The target was the DUF4348 domain-containing protein of Pedobacter frigiditerrae.

Target sequence: MIKILYRFFFIVLLSTAISSCSENYEDIDPSSFNQKISLRYDVKTPEELLKSYYIDSNEVSLQITVSKKIIEKNNYQITLINERVDDDAVRKEKIMMFAKFDGTHWKVNEIRRNWKCEGGRGGSTEWGINECP

Starting minibinder sequence: MEKEIGDVIFYFKDGKIIGKPKKKGIFRTNITKVKKKDDKYFLFYEVYYEDEDENVILKLGYFEITKEEAEKIIKQ

Predicted starting complex, target first:
Amino acid sequence: MIKILYRFFFIVLLSTAISSCSENYEDIDPSSFNQKISLRYDVKTPEELLKSYYIDSNEVSLQITVSKKIIEKNNYQITLINERVDDDAVRKEKIMMFAKFDGTHWKVNEIRRNWKCEGGRGGSTEWGINECP
Amino acid sequence: MEKEIGDVIFYFKDGKIIGKPKKKGIFRTNITKVKKKDDKYFLFYEVYYEDEDENVILKLGYFEITKEEAEKIIKQ
């Protein structure tokens, strides 16, 4: 009786834990980006930071949403969502940065990326890192 | 020139193009560059909007301008 209840309780706990850890990400080395921004004094806001990362000089039409979450003093989780990627296979893209701001410069400690595929081609429509067909 | 793009009016004043917000929440507008393509001239802009959840929406876009307008901007 007790052993059977423990096994069922363990299975339920695993299912709950799996639901809590839902999104896969690829990790991107922030060092090249940190070099790019290290001498810049015009990058002070979260939106300027993600613009510097995500938008190149050839981009002519784009809309992104940038959100900020304070983790601790001067330490932020900054999220970019592109709701409509200009691509046949990828529909949405997400960039997440974990960064510190000292009042003058950003230092990015971690960059994560994932995406959603277009529906109807067999790709995943959930946030993840699966290749889109 | 005066050009309405969504919730922003772009107009020429004192040798510059200025973006004037029509909508509350737009807190920044910039002209980023002027570009020639196929004998036409285009002005590129950016607009920053804060939504009700304090997210920032950044929109990039462009519109056609005249050669005379482009030359005034480039000279500055």
């Amino acid at each position: 009786m007790i052993k059977i209840l423990y096994r069922f309780f363990f299975i339920v706990l695993l299912s709950t834990a799996i639901s809590s850890c839902s999104e896969n990400y690829e990790d991107i080395d922030p060092s090249s980006f940190n070099q790019k921004i290290s001498l810049r004094y015009d990058v002070k806001t979260p939106e300027e930071l993600l613009k510097s990362y995500y938008i190149d000089s050839n981009e002519v039409s784009l809309q992104i949403t940038v959100s900020k979450k304070i983790i601790e003093k001067n330490n932020y989780q900054i999220t970019l969502i592109n709701e409509r990627v200009d691509d046949d296979a990828v529909r949405k893209e997400k960039i997440m940065m974990f960064a510190k701001f000292d009042g003058t410069h950003w230092k990015v400690n971690e960059i994560r990326r994932n995406w959603k595929c277009e529906g109807g081609r067999g790709g995943s429509t959930e946030w993840g890192i699966n290749e889109c067909p | 020139m005066e050009k309405e793009i969504g919730d922003v009016i772009f107009y020429f004043k004192d040798g510059k193009i200025i973006g004037k917000p029509k909508k509350k929440g737009i807190f920044r507008t910039n002209i980023t560059k002027v570009k020639k393509k196929d004998d036409k001239y285009f002005l590129f802009y950016e607009v920053y909007y804060e939504d009700e959840d304090e997210n920032v929406i950044l929109k990039l876009g462009y519109f056609e301008i005249t050669k005379e307008e482009a030359e005034k901007i480039i000279k500055q």

All structures and effects on binding described here were computed predictions, not laboratory measurements.

The first round combined p.Lys59Arg and p.Leu60Phe in the binder's sixth strand. Lys59 had grazed target Leu62 and Gln63, while Leu60 had rested against target Ile55, Glu59 and Leu62, sharing a backbone hydrogen bond with Leu62. With these substitutions built in, the target was predicted to find the binder a far looser partner. The variant could not be placed reliably on the target. A rigid aromatic ring may have fitted poorly where leucine had been, though the arginine could also have been responsible. The starting design remained the running best.

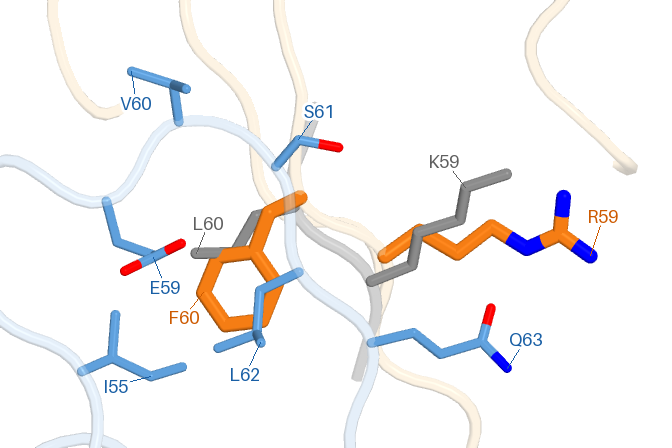
Binder p.Leu60Phe and p.Lys59Arg overlaid on the earlier pose, with old side chains in gray, new ones in orange, and target Ile55, Glu59, Val60, Ser61, Leu62 and Gln63 in blue. Throughout, dashed lines are the polar contacts of just the one model drawn; some don't hold up in repeat predictions, and the text doesn't count them.

The second round paired p.Arg28Tyr, in the binder's fourth strand, with p.Tyr62Leu, in its sixth. Arg28 had formed a salt bridge with target Glu48, and Tyr62 had lain against target Val60. When modeled, the pair appeared to impair binding severely and was dropped. No dependable bound arrangement emerged. Tyrosine lacks arginine's positive charge, and leucine offers less surface than an aromatic ring, so either loss could have mattered.

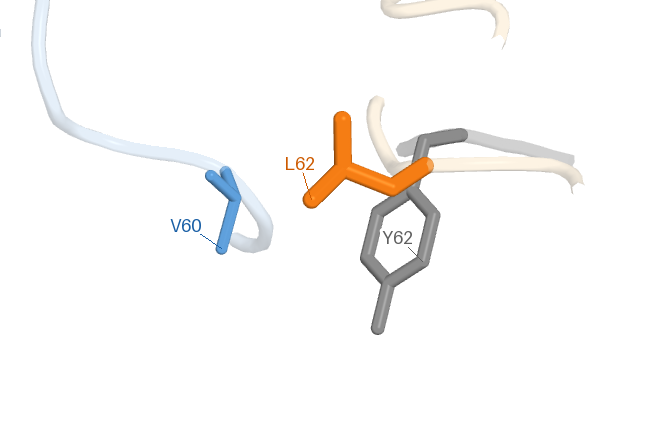
Binder p.Tyr62Leu overlaid on the earlier pose, beside target Val60.

The third round introduced p.Phe27Leu and p.Ile57Phe. Binder Phe27, in the fourth strand, had only brushed target Glu47, while Ile57, in the sixth, had leaned on target Gln63. The computed verdict was that the pair seemed to hurt binding badly, and it was set aside. The binder's position became uncertain. Replacing a β-branched residue, which suits a strand, may have unsettled the edge that met the target, but the substitutions were not tested separately.

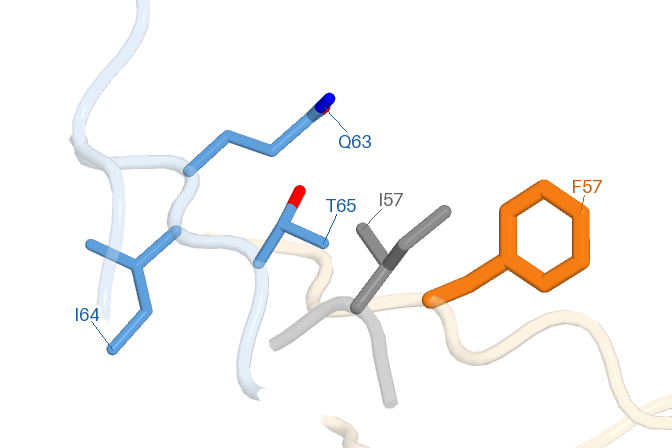
Binder p.Ile57Phe overlaid on the earlier pose, with target Gln63, Ile64 and Thr65.

The fourth round joined p.Phe44Ile, in the binder's fifth strand, to p.Leu58Ser, in its sixth. Phe44 had contacted target Val60. Leu58 had nestled against target Lys51 and Ile64, with a backbone hydrogen bond to the latter. Together the substitutions sharply lowered predicted affinity, and neither was kept. No convincing complex was obtained. Serine would be a small, polar stand-in for leucine against a hydrophobic surface, although losing the ring at position 44 may also have contributed.

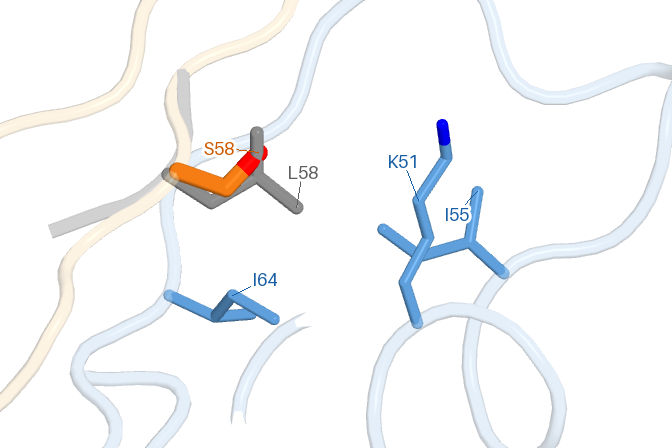
Binder p.Leu58Ser overlaid on the earlier pose, with target Lys51, Ile55 and Ile64.

The fifth round tested p.Phe27Tyr alone, adding a hydroxyl to the binder ring that had skimmed target Glu47. Given this substitution, the target was expected to find the binder a much looser partner, so phenylalanine stayed. The variant had no trustworthy placement. The hydroxyl might have been costly to bury or might have crowded its neighbors, but so faint an original contact did not explain so large an effect.

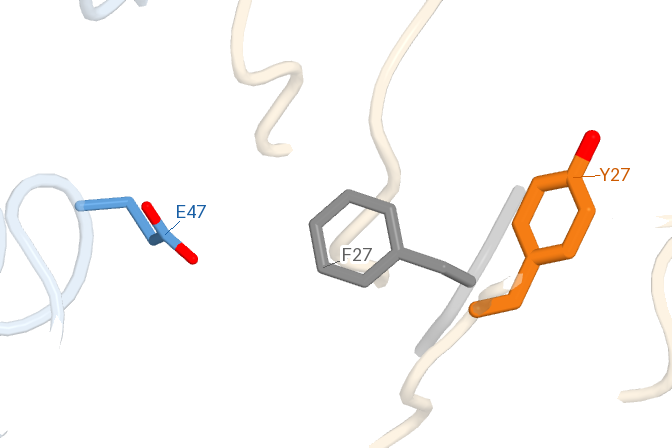
Binder p.Phe27Tyr overlaid on the earlier pose, near target Glu47.

The sixth round made p.Leu60Met, at the binder leucine that had lain among target Ile55, Glu59 and Leu62. In the model it appeared to impair binding greatly, and the starting design remained the running best. The new contacts could not be established. Because methionine is also hydrophobic, the result suggested a need for leucine's compact, branched shape, consistent with the earlier variant carrying phenylalanine here.

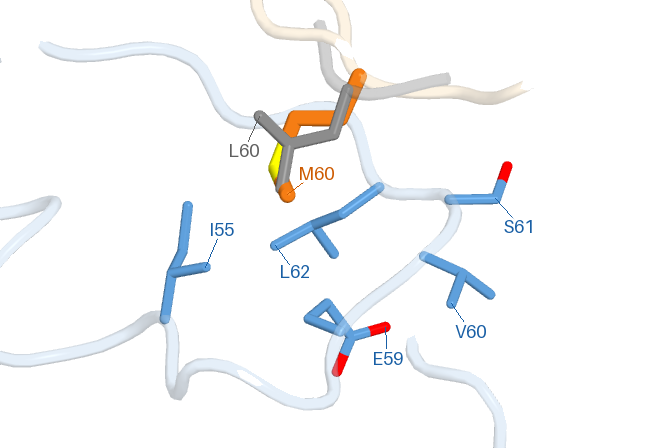
Binder p.Leu60Met overlaid on the earlier pose, with target Ile55, Glu59, Val60, Ser61 and Leu62.

The seventh round brought p.Phe12Leu into the binder's second strand and p.Thr29Ile into its fourth. Neither original residue had made lasting contact with the target. The prediction was that the pair seemed to help binding, and the variant became the running best. Neither new residue engaged the target steadily, so direct contacts did not explain the gain. Better packing within the binder may have steadied its sheet, but neither substitution could be credited alone.

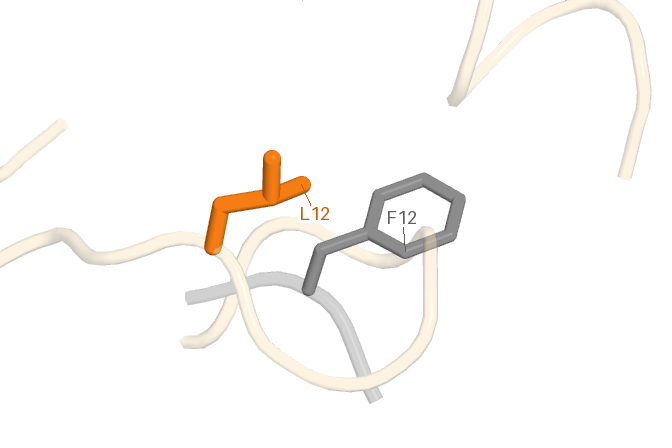
Binder p.Phe12Leu, with no target residue near enough to be drawn.

The eighth round applied p.Leu58Ala to this new running best, shortening the binder side chain that had met target Lys51 and Ile64. Its effect was a steep fall in predicted affinity, and it was discarded. No reliable binding mode was found. Alanine retains the backbone groups needed for hydrogen bonding, so the likely deficit was hydrophobic bulk against target Ile64 and the aliphatic stem of Lys51, perhaps compounded by alanine's weaker preference for strands.

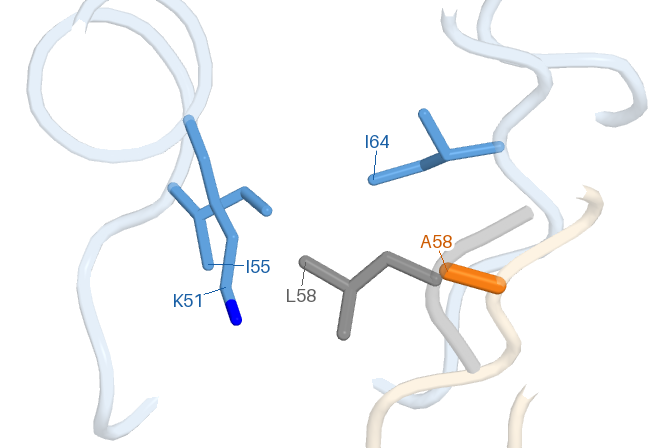
Binder p.Leu58Ala, with target Lys51, Ile55 and Ile64.

The ninth round tried p.Leu58Asn at the same binder position, where leucine had adjoined target Lys51 and Ile64. With asparagine installed, the target was predicted to find a far looser partner, and leucine was retained. The geometry of the complex was left in doubt. Asparagine roughly resembles leucine in outline but ends in a polar amide, which suggested that the site required nonpolar character as well as bulk.

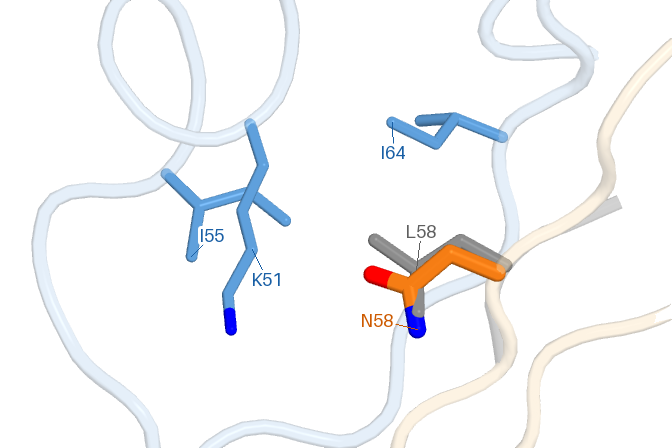
Binder p.Leu58Asn overlaid on the earlier pose, with target Lys51, Ile55 and Ile64.

The tenth round made p.Ile57Leu. In the running best, binder Ile57 had rested on target Gln63 and Thr65. As modeled, this exchange of isomers appeared to impair binding heavily and was not kept. The binder shifted: its Leu57 retained only target Thr65, and its Leu58 gained contact with target Val66. Binder Arg28 lost its salt bridge to target Glu48, while binder Lys33 lost its bridge, and Lys35 its packing, with target Glu59. Branching at the β-carbon, absent from both leucine and the phenylalanine tried earlier, may have helped keep the strand aligned.

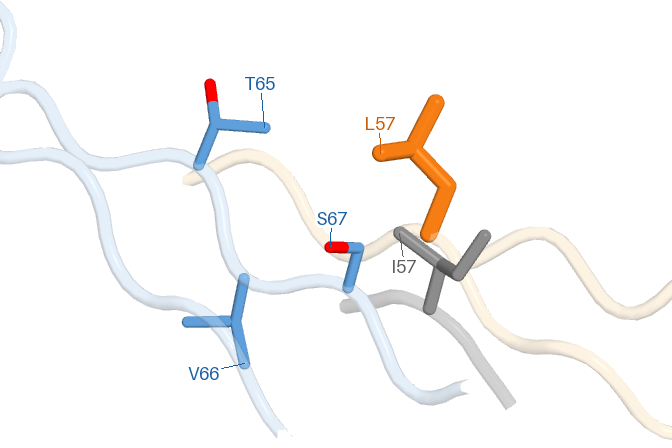
Binder p.Ile57Leu with target Thr65, Val66 and Ser67, the old binder overlaid on the new pose.

The eleventh round placed p.Glu46Trp in the binder's fifth strand, where glutamate had formed a salt bridge with Lys51 of a target helix. By the computed assessment it seemed to hurt binding greatly, and the running best stood. The variant found no well-defined position on the target. Tryptophan removed the complementary charge and added a bulky ring, either of which could have disrupted the fit.

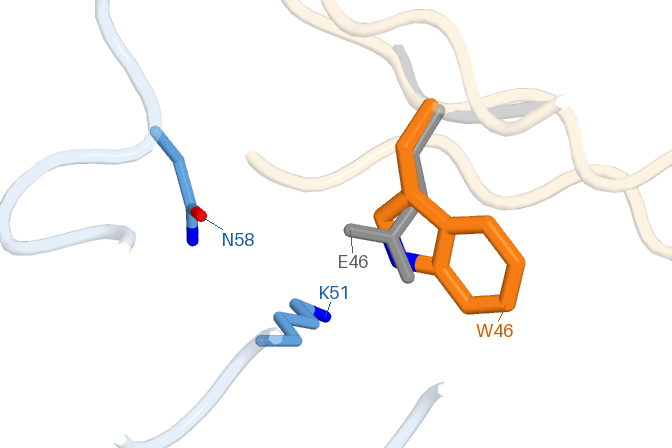
Binder p.Glu46Trp overlaid on the earlier pose, with target Lys51 and Asn58.

The twelfth round made p.Leu43Ala, also in the binder's fifth strand, at a residue with no persistent target contact. The substitution raised predicted affinity and joined p.Phe12Leu and p.Thr29Ile in the running best. Alanine likewise had no regular partner on the target, leaving the gain unexplained by contacts. Since side chains alternate between the faces of a strand, position 43 probably pointed away from the face bearing binder Phe44 and Glu46, and a smaller residue may have let the sheet settle differently.

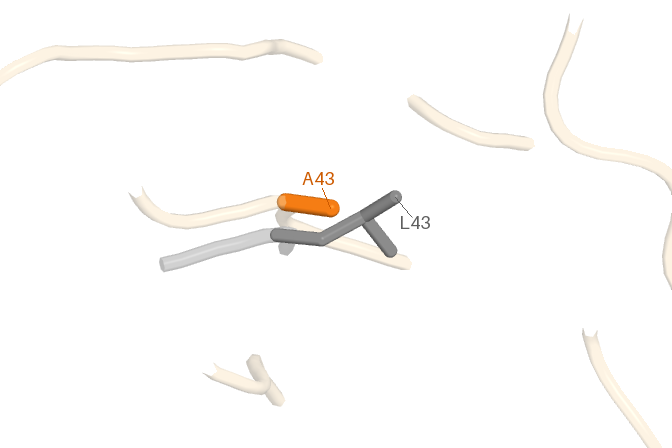
Binder p.Leu43Ala, with no target residue close enough to be shown.

The thirteenth round tested p.Val56Ile in the binder's sixth strand. Val56 had pressed against target Glu47 and shared a backbone hydrogen bond with target Val66. With isoleucine in place, the target was predicted to find an essentially unchanged partner, and the running best kept valine. Ile56 made the same contacts. Both residues are hydrophobic and β-branched, and the extra carbon was apparently accommodated without adding anything useful.

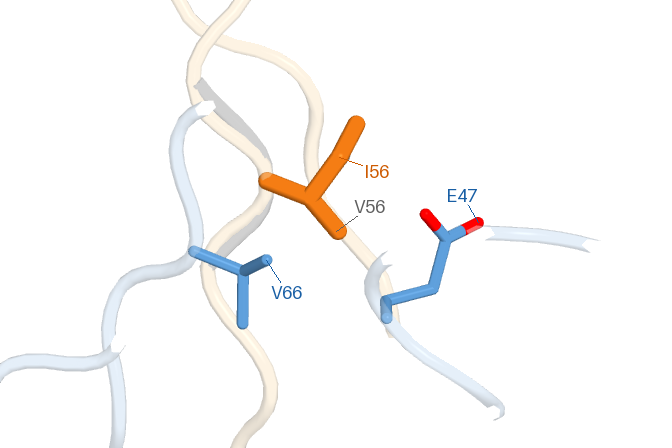
Binder p.Val56Ile, with target Glu47 and Val66.

The fourteenth round introduced p.Glu46Ser, replacing the binder carboxylate that had paired with target Lys51. The modeled substitution appeared to impair binding severely and was rejected. Ser46 made no sustained contact with the target. Since a small neutral residue had now fared badly, as bulky tryptophan had, loss of the salt bridge was the simplest shared explanation.

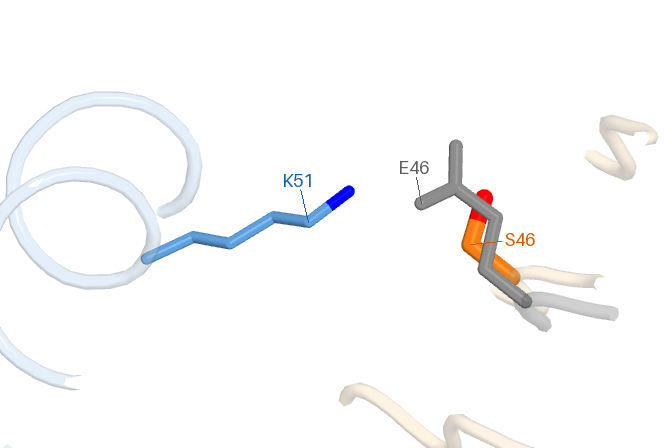
Binder p.Glu46Ser, with target Lys51.

The fifteenth round combined p.Glu46Arg and p.Leu58Phe. Binder Glu46 had bridged to target Lys51, and binder Leu58 had touched both that lysine and target Ile64. The computed judgment was that the pair seemed to hurt binding badly, and it was dropped. The binder adopted a different pose, in which Arg46 formed a salt bridge with target Glu47 but lay near the like charge of target Lys51. Phe58 lay against target Glu47 and Val66, and its backbone hydrogen bond went to Val66 instead of Ile64. Charge reversal, added bulk or both may have driven the strands out of their former register.

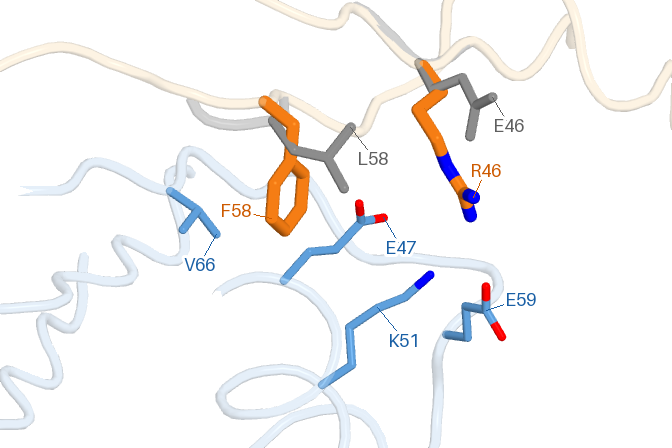
Binder p.Leu58Phe and p.Glu46Arg with target Glu47, Lys51, Glu59 and Val66, the old binder overlaid on the new pose.

The sixteenth round paired p.Lys35Ile, in the binder's fourth strand, with p.Tyr48Asn, in its fifth. Lys35 had lain against Glu59 of a target loop and formed a salt bridge with it, while Tyr48 had rested on target Glu47. These substitutions lowered predicted affinity by a wide margin and were not carried forward. The binder sat differently, and neither new residue held a steady contact. Losing a charge pair in one region and an aromatic surface in another could each have loosened its orientation.

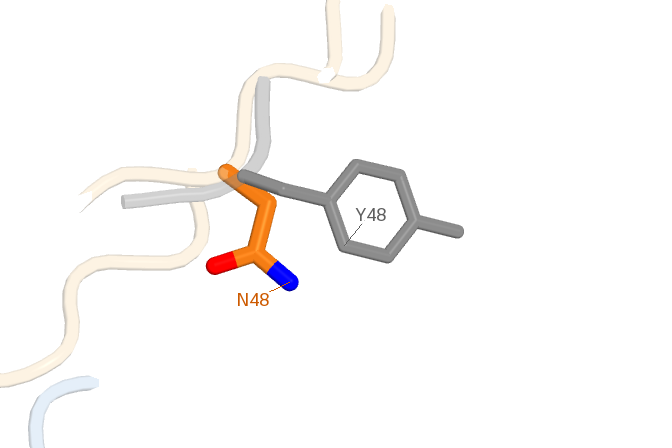
Binder p.Tyr48Asn, the old binder overlaid on the new pose, with no target residue near enough to be drawn.

The seventeenth round made p.Asn30Ala and p.Lys35Glu in the binder's fourth strand. Asn30 had lacked a stable target contact, whereas Lys35 had paired with target Glu59. With both substitutions present, the target was expected to find a looser partner, and the running best was unchanged. Neither new residue engaged the target consistently. Binder Phe44 gained contact with target Val60, but binder Thr32 parted from target Asn58, and binder Lys33 lost its packing and salt bridge with target Glu59. Weaker attraction to that acidic loop would fit both replacements of Lys35, although neither was tested alone.

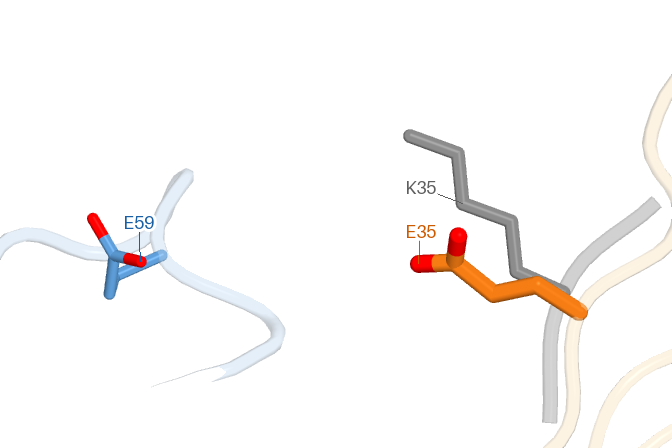
Binder p.Lys35Glu, with target Glu59.

The eighteenth round combined p.Thr32Ile and p.Gly61Ala. Binder Thr32, in the fourth strand, had contacted target Asn58, and Gly61, in the sixth, had lightly touched target Val60 and Ser61. In the model the pair appeared to impair binding greatly, and it was set aside. Both new residues kept the same contacts, which therefore offered no explanation. The binder may have depended on glycine's small size and backbone freedom, or on threonine's hydroxyl.

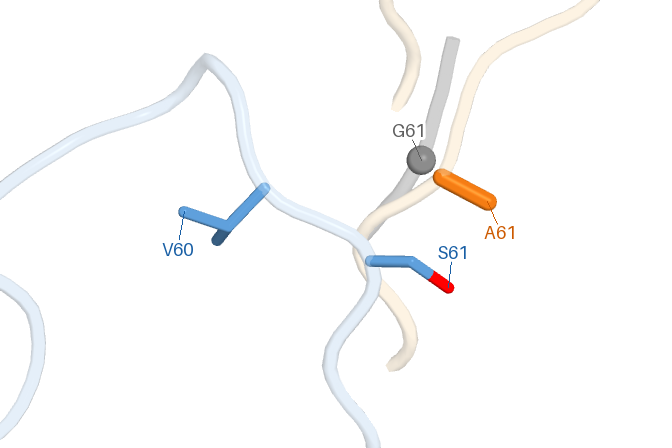
Binder p.Gly61Ala, with target Val60 and Ser61.

The nineteenth round tested p.Leu58Met, at the binder leucine seated against target Lys51 and Ile64. The substitution lowered predicted affinity, though less drastically than alanine or asparagine had, and it was not kept. Met58 preserved that packing and the backbone hydrogen bond to target Ile64, and also reached target Glu47. Its similar volume and nonpolar character probably sustained the arrangement, while its flexible, unbranched chain fitted less well than leucine.

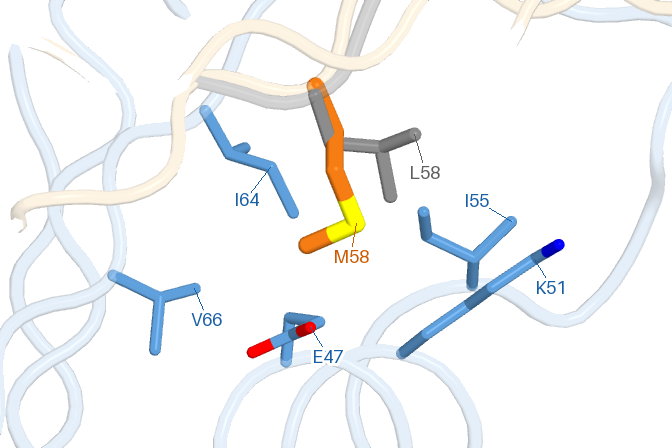
Binder p.Leu58Met, with target Glu47, Lys51, Ile55, Ile64 and Val66.

The best design overall was that of the twelfth round, carrying p.Phe12Leu, p.Thr29Ile and p.Leu43Ala. It was predicted to bind far better than the starting design, and its interface was modeled with confidence.

Final sequence: MEKEIGDVIFYLKDGKIIGKPKKKGIFRINITKVKKKDDKYFAFYEVYYEDEDENVILKLGYFEITKEEAEKIIKQ

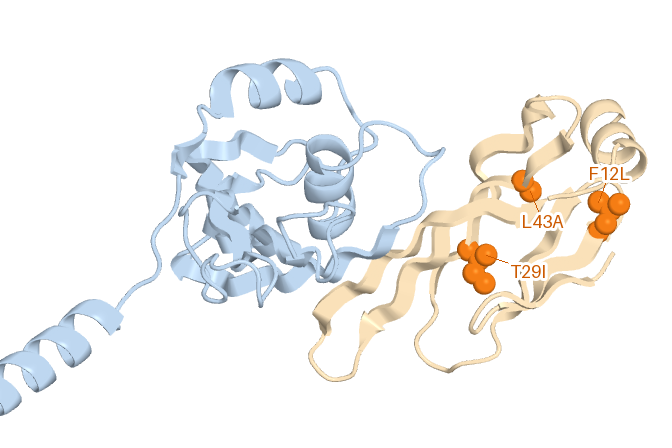
The whole final complex, with the target in pale blue, the binder in pale orange and the side chains that differ from the start as orange spheres.

The predictions favored a binder whose sixth strand paired with a target strand, with backbone hydrogen bonds from binder Val56, Leu58 and Leu60 to target Val66, Ile64 and Leu62, respectively. Leucine was preferred at binder position 58, against target Lys51 and Ile64, and at position 60, against target Ile55. Isoleucine was preferred at binder position 57, over target Gln63 and Thr65, while position 56 accepted valine or isoleucine. Binder Asn55 and Lys59 added packing against target Thr65 and Gln63.

Around this strand, the predictions favored complementary charges. The clearest case was binder Glu46 opposite target Lys51. Binder Arg28 opposite target Glu48, and binder Lys33 and Lys35 opposite target Glu59, followed the same pattern on less direct evidence. Binder Thr32, Phe44 and Tyr48 supplied further packing against target Asn58, Glu59 and Glu47, respectively.

The predictions argued against small or polar residues at binder position 58, methionine in place of either interface leucine, loss of β-branching at position 57, tyrosine at position 27, and removal or reversal of the paired charges. They favored keeping the contact surface intact, and the only predicted gains came from substitutions at binder positions that had no steady contact with the target.